User: The target is a DUF2007 domain-containing protein from Betaproteobacteria. What site does this 82-residue minibinder cover?

Target: MRRVYVATTPLDAYLLRDQLAHAGIDAKVFNEFARGALGDIPCDAAQPQLWVDDEDEARAESVVRDFATRRATAGSRSCRHCGEENPESFELCWNCGAGL

Starting binder: HLSEEELEKIVEERKKIHAELAEKLMEFARKGKLSKEQKAFTREFLFAMEEVEKEKDKELVLRILEIEIRMEIELIEEIENQ

The predicted pose of the binder on its target:
């Protein structure tokens, strides 16, 4: 088996596994509840990971790349007061409360 | 084994719980109570809410919401004990 993705949250891991399954690729999720390192230990072993069979690696990497591209092009709004990133639907900055 | 109607009701209930927990995290952020990494997790939860609203597979949404809710509760408890 090969690791094809290290997720920052369980949501990313499960969304990507669902997309891999739609492509006919069976993926395993490890450390799906890895939050014990909140604040201090941002390492691969502490984060959710997706693994696939060796024969699926190339196809899985293509799916992962498309997933990451869609996330990167998802809209966000930078707060002009504190600089924090906000979802585009927000009217007030989640971090400081300033108008977006 | 849940009917489609029952599943939709549970998903909407879980979305409300997720939103309440996220609002509490935002209140902590505005009071200056979040560490840099606690802010990073909070940001991820807020962006995840946008993705959950777009997902049409209700069983997948429910599984994701239950994981997110657990993580938000644990994060809030951590903040309240620091």
């Amino acid at each position: 088996m090969r690791r094809v993705y290290v997720a920052t949250t369980p949501l990313d891991a499960y969304l990507l596994r669902d997309q891999l399954a739609h492509a006919g690729i069976d993926a395993k999720v490890f450390n799906e509840f890895a939050r014990g390192a909140l604040g201090d230990i941002p390492c691969d072993a502490a984060q959710p990971q997706l693994w696939v069979d060796d024969e699926d690696e190339a196809r899985a990497e293509s799916v992962v790349r498309d997933f990451a591209t869609r996330r990167a092009t998802a809209g966000s709004r930078s707060c002009r007061h504190c600089g924090e990133e906000n979802p585009e639907s927000f009217e007030l900055c989640w971090n400081c409360g300033a108008g977006l | 084994h849940l009917s489609e109607e029952e599943l939709e009701k549970i998903v909407e209930e879980r979305k409300k719980i997720h939103a309440e927990l996220a609002e509490k995290l935002m209140e902590f952020a505005r009071k200056g109570k979040l560490s840099k990494e606690q802010k990073a997790f909070t940001r991820e939860f807020l962006f995840a809410m946008e993705e959950v609203e777009k997902e049409k597979d209700k069983e997948l949404v429910l599984r994701i919401l239950e994981i997110e809710i657990r993580m938000e509760i644990e994060l809030i408890e951590e903040i309240e004990n620091q």

Model: The site has two main patches. Binder helices 1 and 2 meet the target around Pro87, Phe90 and Trp94, while helices 2 and 3 meet the target helix bearing Leu11, Tyr14 and Asp18. All structures and effects on binding here are computed by a model, not measured.

User: What does Glu44→Ser/Glu50→Asp/Ile64→Met do to the binder?

Model: Predicted affinity is much higher, so this becomes the parent sequence, on which further changes are made. Ser44 still touches target Thr9 but removes a negative charge near target Asp12. Asp50 keeps the hydrogen bond to target Ser89, and Met64 meets target Leu15 instead of Leu11 and Tyr14. The binder shifts, bringing its Phe45 onto target Leu11 and its Leu46 onto target Pro87. Reduced repulsion may contribute, but no change is isolated.

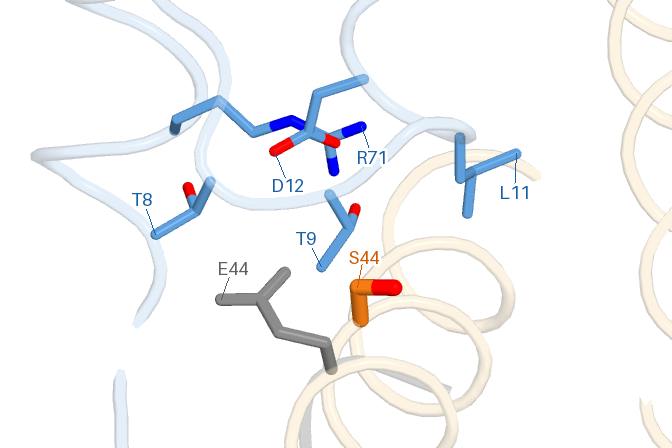
Glu44→Ser near target Thr9 and Asp12, with the old side chain gray, the new one orange and target residues blue. Dashes in these pictures mark polar contacts in a single prediction; a bond that most other predictions lack is treated as absent in the text.

User: What about Glu51→Gln?

Model: It is predicted to be deleterious. Glu51 forms a salt bridge with target Arg71, whereas uncharged glutamine only grazes that residue and target Arg70. The charge pairing probably matters.

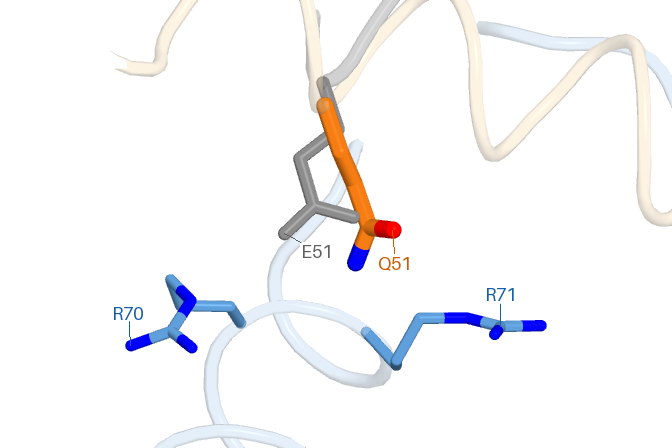
Glu51→Gln beside target Arg70 and Arg71.

User: And Phe45→Met/Glu51→Lys/Ile67→Val?

Model: This variant is less likely to bind, by the model. Met45 stays on target Leu11, and Val67 on target Tyr14, Leu15 and Asp18. Lys51 replaces the salt bridge with a positive charge beside target Arg71, a plausible cost, though the other changes may contribute.

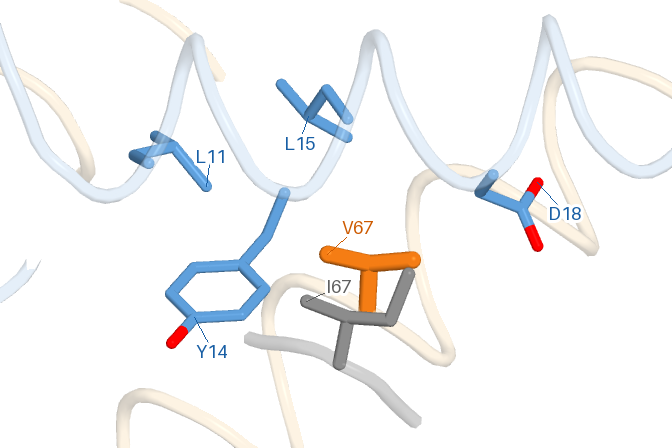
Ile67→Val with target Tyr14, Leu15 and Asp18.

User: How does Lys39→Arg/Met64→Ile/Ile67→Pro fare?

Model: Predicted affinity is much lower. Arg39 loses lysine's hydrogen bond to target Asn95, Ile64 returns to target Leu11 and Tyr14, and Pro67 leaves the target helix for the target's Phe33. The binder moves, taking its Phe45 off target Leu11. Proline lacks the backbone hydrogen that helices use, so it may distort helix 3.

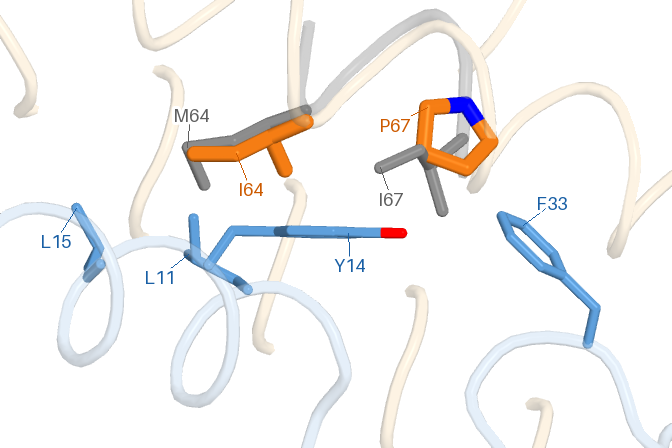
Ile67→Pro and Met64→Ile near target Leu11, Tyr14 and Phe33, with the old binder overlaid on the new pose.

User: What happens with Ile67→Lys?

Model: The change is predicted to be deleterious. Isoleucine lies against target Tyr14, Leu15 and Asp18; lysine keeps only Tyr14 and brings its charge near target Arg17. Binder Arg63 also loses its salt bridge to target Asp18. This spot appears to prefer a nonpolar side chain.

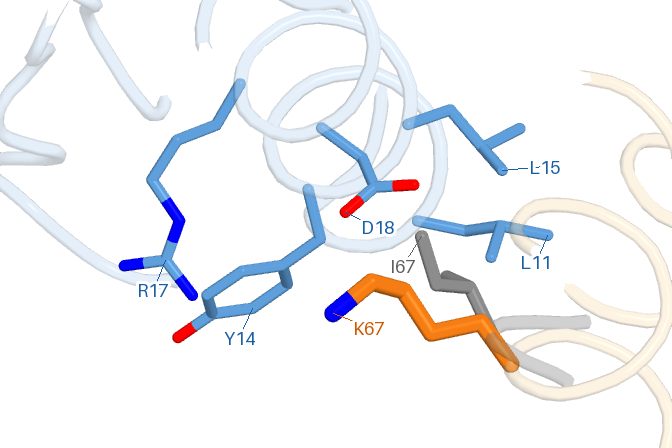
Ile67→Lys among target Tyr14, Leu15, Arg17 and Asp18.

User: And Lys39→Asn/Leu46→Phe/Glu51→Phe?

Model: By the model, binding is far less likely. Asn39 hydrogen-bonds to target Glu84 but leaves target Trp94 and Asn95. Phe46 keeps leucine's partners, while Phe51 trades the salt bridge for contact with target Arg70. Binder Arg30 also stops packing against target Trp94. Both the lost charge pair and thinner cover of that ring could matter.

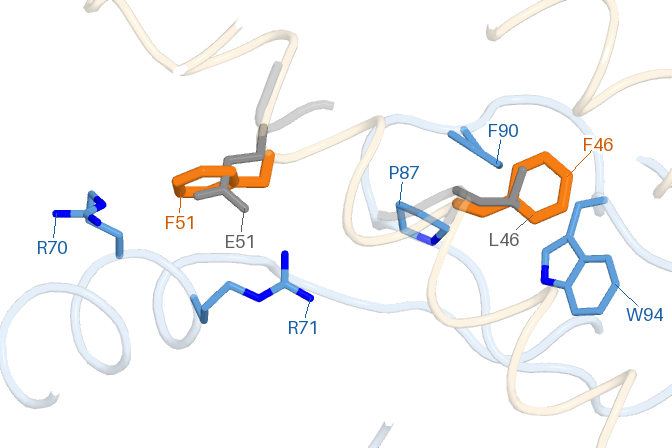
Leu46→Phe and Glu51→Phe with target Arg70, Arg71, Pro87, Phe90 and Trp94.

User: What does Asp50→Phe do?

Model: It is predicted to be strongly deleterious. The ring touches target Pro87, Ser89 and Phe90 but cannot keep aspartate's hydrogen bond to Ser89. Binder Leu46 loses target Pro87, and binder Phe47 loses target Glu85, suggesting that the bulk displaces its neighbours.

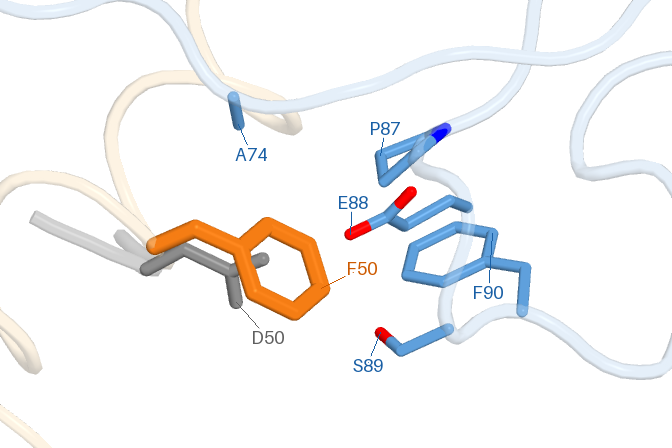
Asp50→Phe beside target Pro87, Ser89 and Phe90.

User: How about Met71→Pro?

Model: Predicted affinity falls sharply. Methionine spans target Pro10, Leu11 and Tyr14, whereas proline makes no lasting contact, and the binder shifts. Lost packing and a disturbed helix 3 are both likely causes.

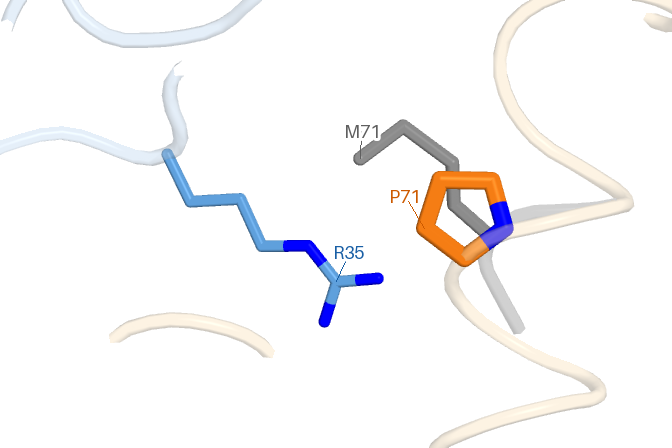
Met71→Pro and target Arg35, with the old binder overlaid on the new pose.

User: And Phe41→Leu?

Model: This is predicted to be beneficial and joins the parent sequence. Phenylalanine touches target Pro10, Leu11 and Arg35, while leucine touches target Cys43 in this prediction. A smaller side chain may fit more easily, but the contacts do not clearly explain the gain.

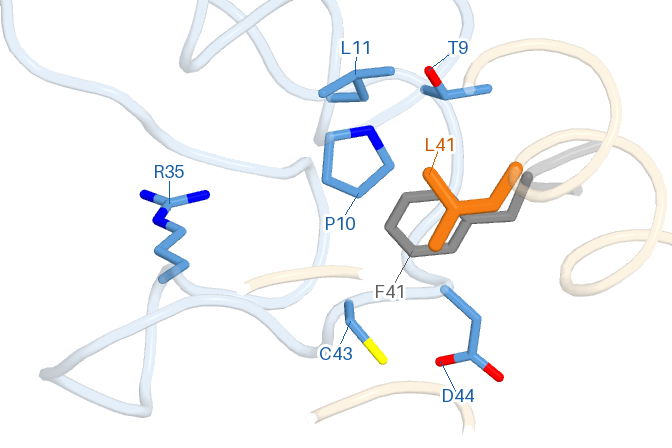
Phe41→Leu with target Pro10, Leu11, Arg35 and Cys43.

User: What about Glu59→Asp/Glu68→Ile?

Model: Predicted affinity is higher, and both changes are carried forward. Position 59 has no stable target contact either way. Position 68 rests against target Leu11 before and after, and isoleucine plausibly suits that nonpolar partner better than glutamate, although the two changes are not separated.

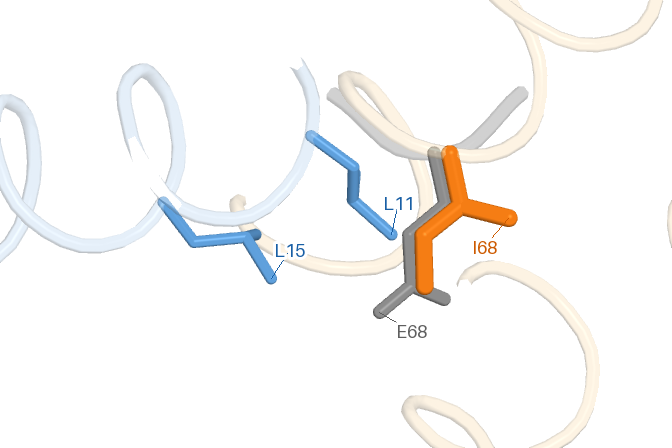
Glu68→Ile near target Leu11 and Leu15.

User: How does Glu37→Asn/Lys39→Arg/Leu60→Phe compare?

Model: It is predicted to be neutral, so the parent sequence stays. Asn37 adds a hydrogen bond to the backbone of target Asp44, Arg39 adds a salt bridge to target Glu84, and Phe60 settles against target Gln19, which leucine only brushes. Extra contacts need not improve the prediction.

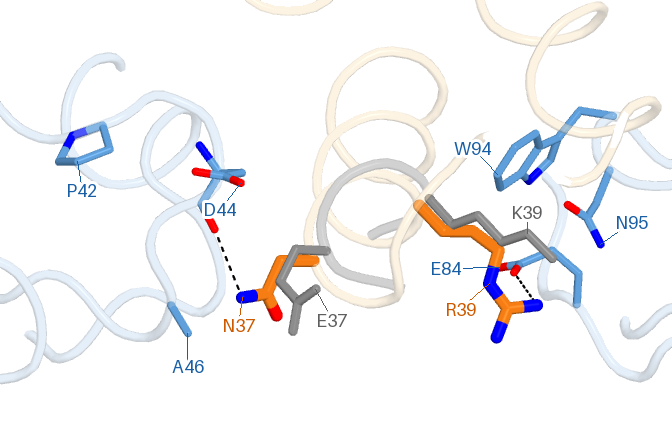
Lys39→Arg and Glu37→Asn with target Asp44, Glu84 and Trp94.

User: And Ala40→Gly/Phe45→Asn/Glu74→Lys?

Model: The model makes this variant less likely to bind. Gly40 loses a faint contact with target Thr9, Lys74 just reaches target Leu38 and Gly39, and Asn45 puts a polar group against target Leu11. Binder Ile68 also loses that leucine. Poorer nonpolar packing, or glycine loosening helix 2, could be responsible.

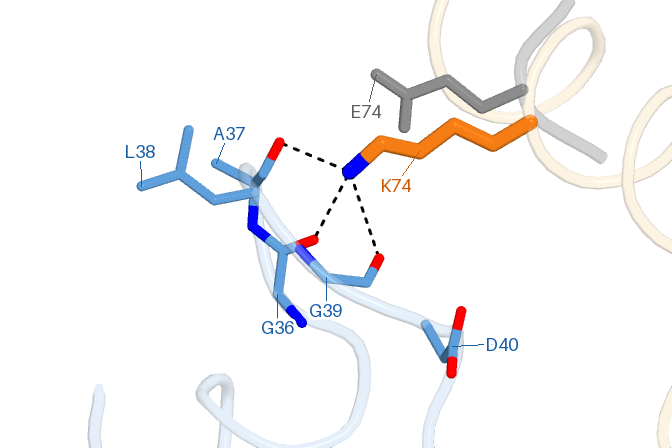
Glu74→Lys near target Leu38 and Gly39.

User: What of Glu5→Lys/Phe45→Ile/Met71→Ile?

Model: Predicted affinity is about the same, and the variant is not kept. Position 5 stays off the interface, and Ile45 holds target Leu11. Ile71 retains target Tyr14 but not Pro10 or Leu11, while binder Ser44 gains a hydrogen bond to target Asp12. The nonpolar replacements may be tolerated, or gains may offset losses.

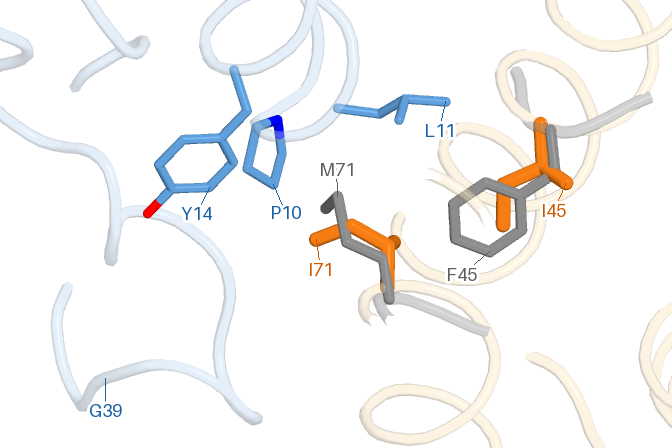
Met71→Ile and Phe45→Ile with target Pro10, Leu11 and Tyr14.

User: And Glu8→Lys?

Model: The prediction is neutral, leaving the parent sequence unchanged. Neither side chain at this helix 1 position engages the target, which probably explains why reversing the charge matters little.

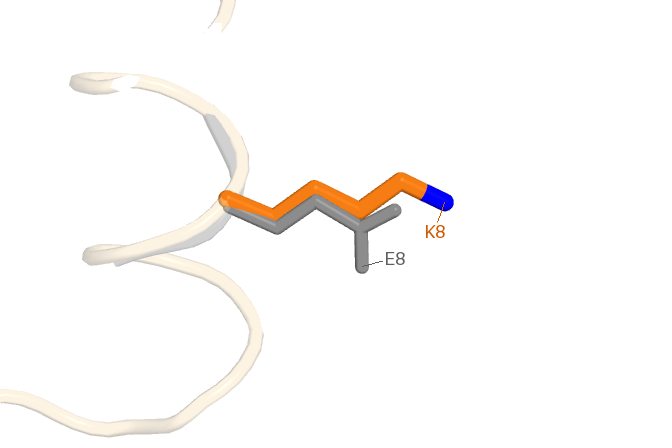
Glu8→Lys, with no target residue close enough to draw.

User: What does Ala29→Ser/Leu41→Ile/Arg63→Leu do?

Model: It is predicted to be strongly deleterious. Ser29 stays on target Trp94 and adds a hydrogen bond to target Asn95. Ile41 loses leucine's light touch on target Pro10 and Leu11. Leu63 gives up arginine's salt bridge to target Asp18 and its packing against target His22, perhaps the main cost, though it is not tested alone.

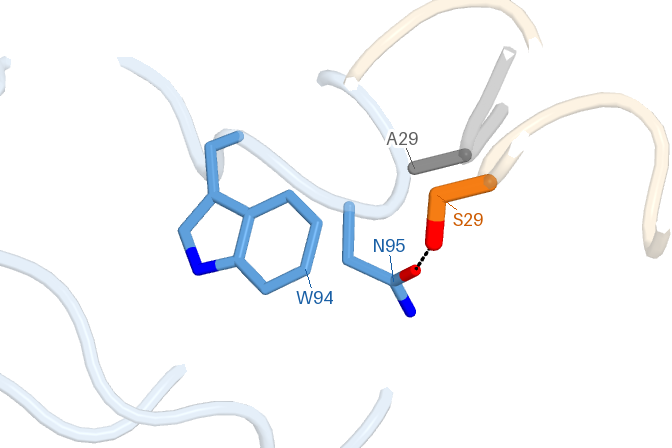
Ala29→Ser beside target Trp94 and Asn95.

User: How about Leu41→Asn/Phe45→Leu/Ile67→Val?

Model: Binding is much less likely, by the model. Position 41 remains marginal, and Leu45 keeps target Leu11. The shorter Val67 no longer reaches target Asp18, binder Arg63 loses its salt bridge there, and binder Ile68 leaves target Leu11. Together the changes seem to loosen helix 3's hold.

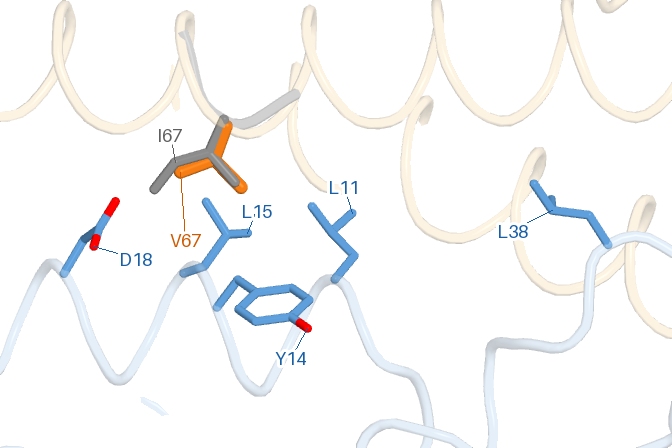
Ile67→Val near target Leu11, Tyr14, Leu15 and Asp18.

User: And Ser44→Asn/Phe47→Ser/Met71→Asp?

Model: Predicted affinity is far lower. Asn44 and Ser47 both hydrogen-bond to target Arg71, but Phe47's packing across target Ser76, Glu85, Asn86 and Pro87 disappears. Binder Asp71 only skims target Leu11, on the patch methionine covers. The new polar bonds apparently cannot replace that packing.

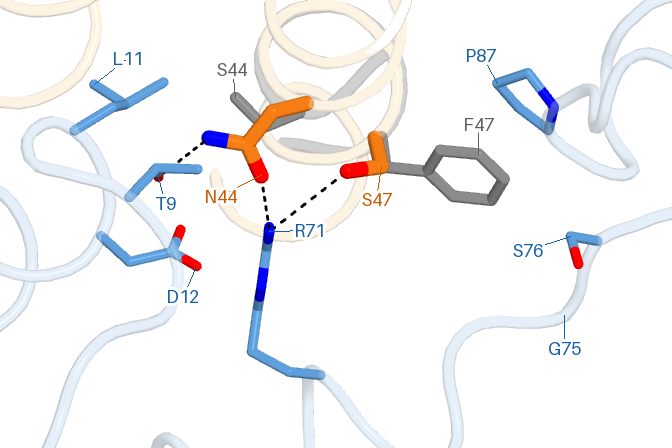
Phe47→Ser and Ser44→Asn with target Thr9, Arg71, Ser76 and Pro87.

User: Which design comes out best?

Model: The one carrying Phe41→Leu/Glu44→Ser/Glu50→Asp/Glu59→Asp/Ile64→Met/Glu68→Ile. Its predicted affinity is much higher than the starting binder's, and its interface is modelled with confidence.

Final binder: HLSEEELEKIVEERKKIHAELAEKLMEFARKGKLSKEQKALTRSFLFAMDEVEKEKDKDLVLRMLEIIIRMEIELIEEIENQ

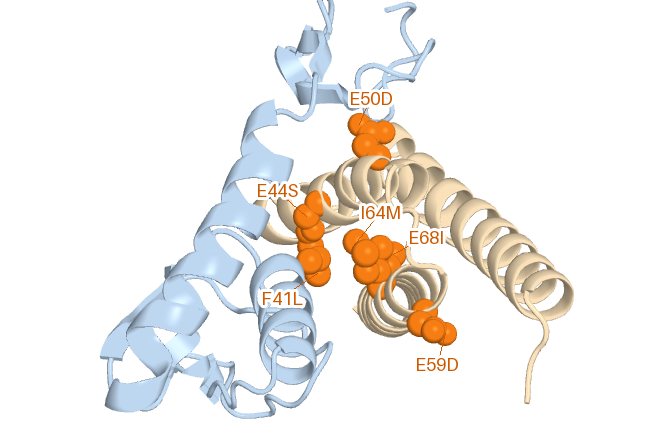
The final complex, with the target pale blue, the binder pale orange and side chains that differ from the start as orange spheres.

User: What does this target want from a binder?

Model: The predictions favor nonpolar cover on both patches. Binder Met26, Ala29, Lys39, Thr42, Arg43 and Leu46 surround target Trp94, and binder Phe47 lies across the strands by target Pro87. Binder Phe45, Met64, Ile67, Ile68 and Met71 cover the target's Leu11, Tyr14 and Leu15, with leucine preferred over phenylalanine at binder position 41.

Around that packing, they favor matched polar groups: binder Glu51 for target Arg71, binder Asp50 near target Ser89 and, judging only from combined changes, binder Arg63 for target Asp18 and a small, uncharged residue at binder position 44 near target Asp12.

In the binder, they disfavor proline in helix 3, lysine at 67, an aromatic ring at 50, losing the acid at 51, and trading broad nonpolar packing for hydrogen bonds.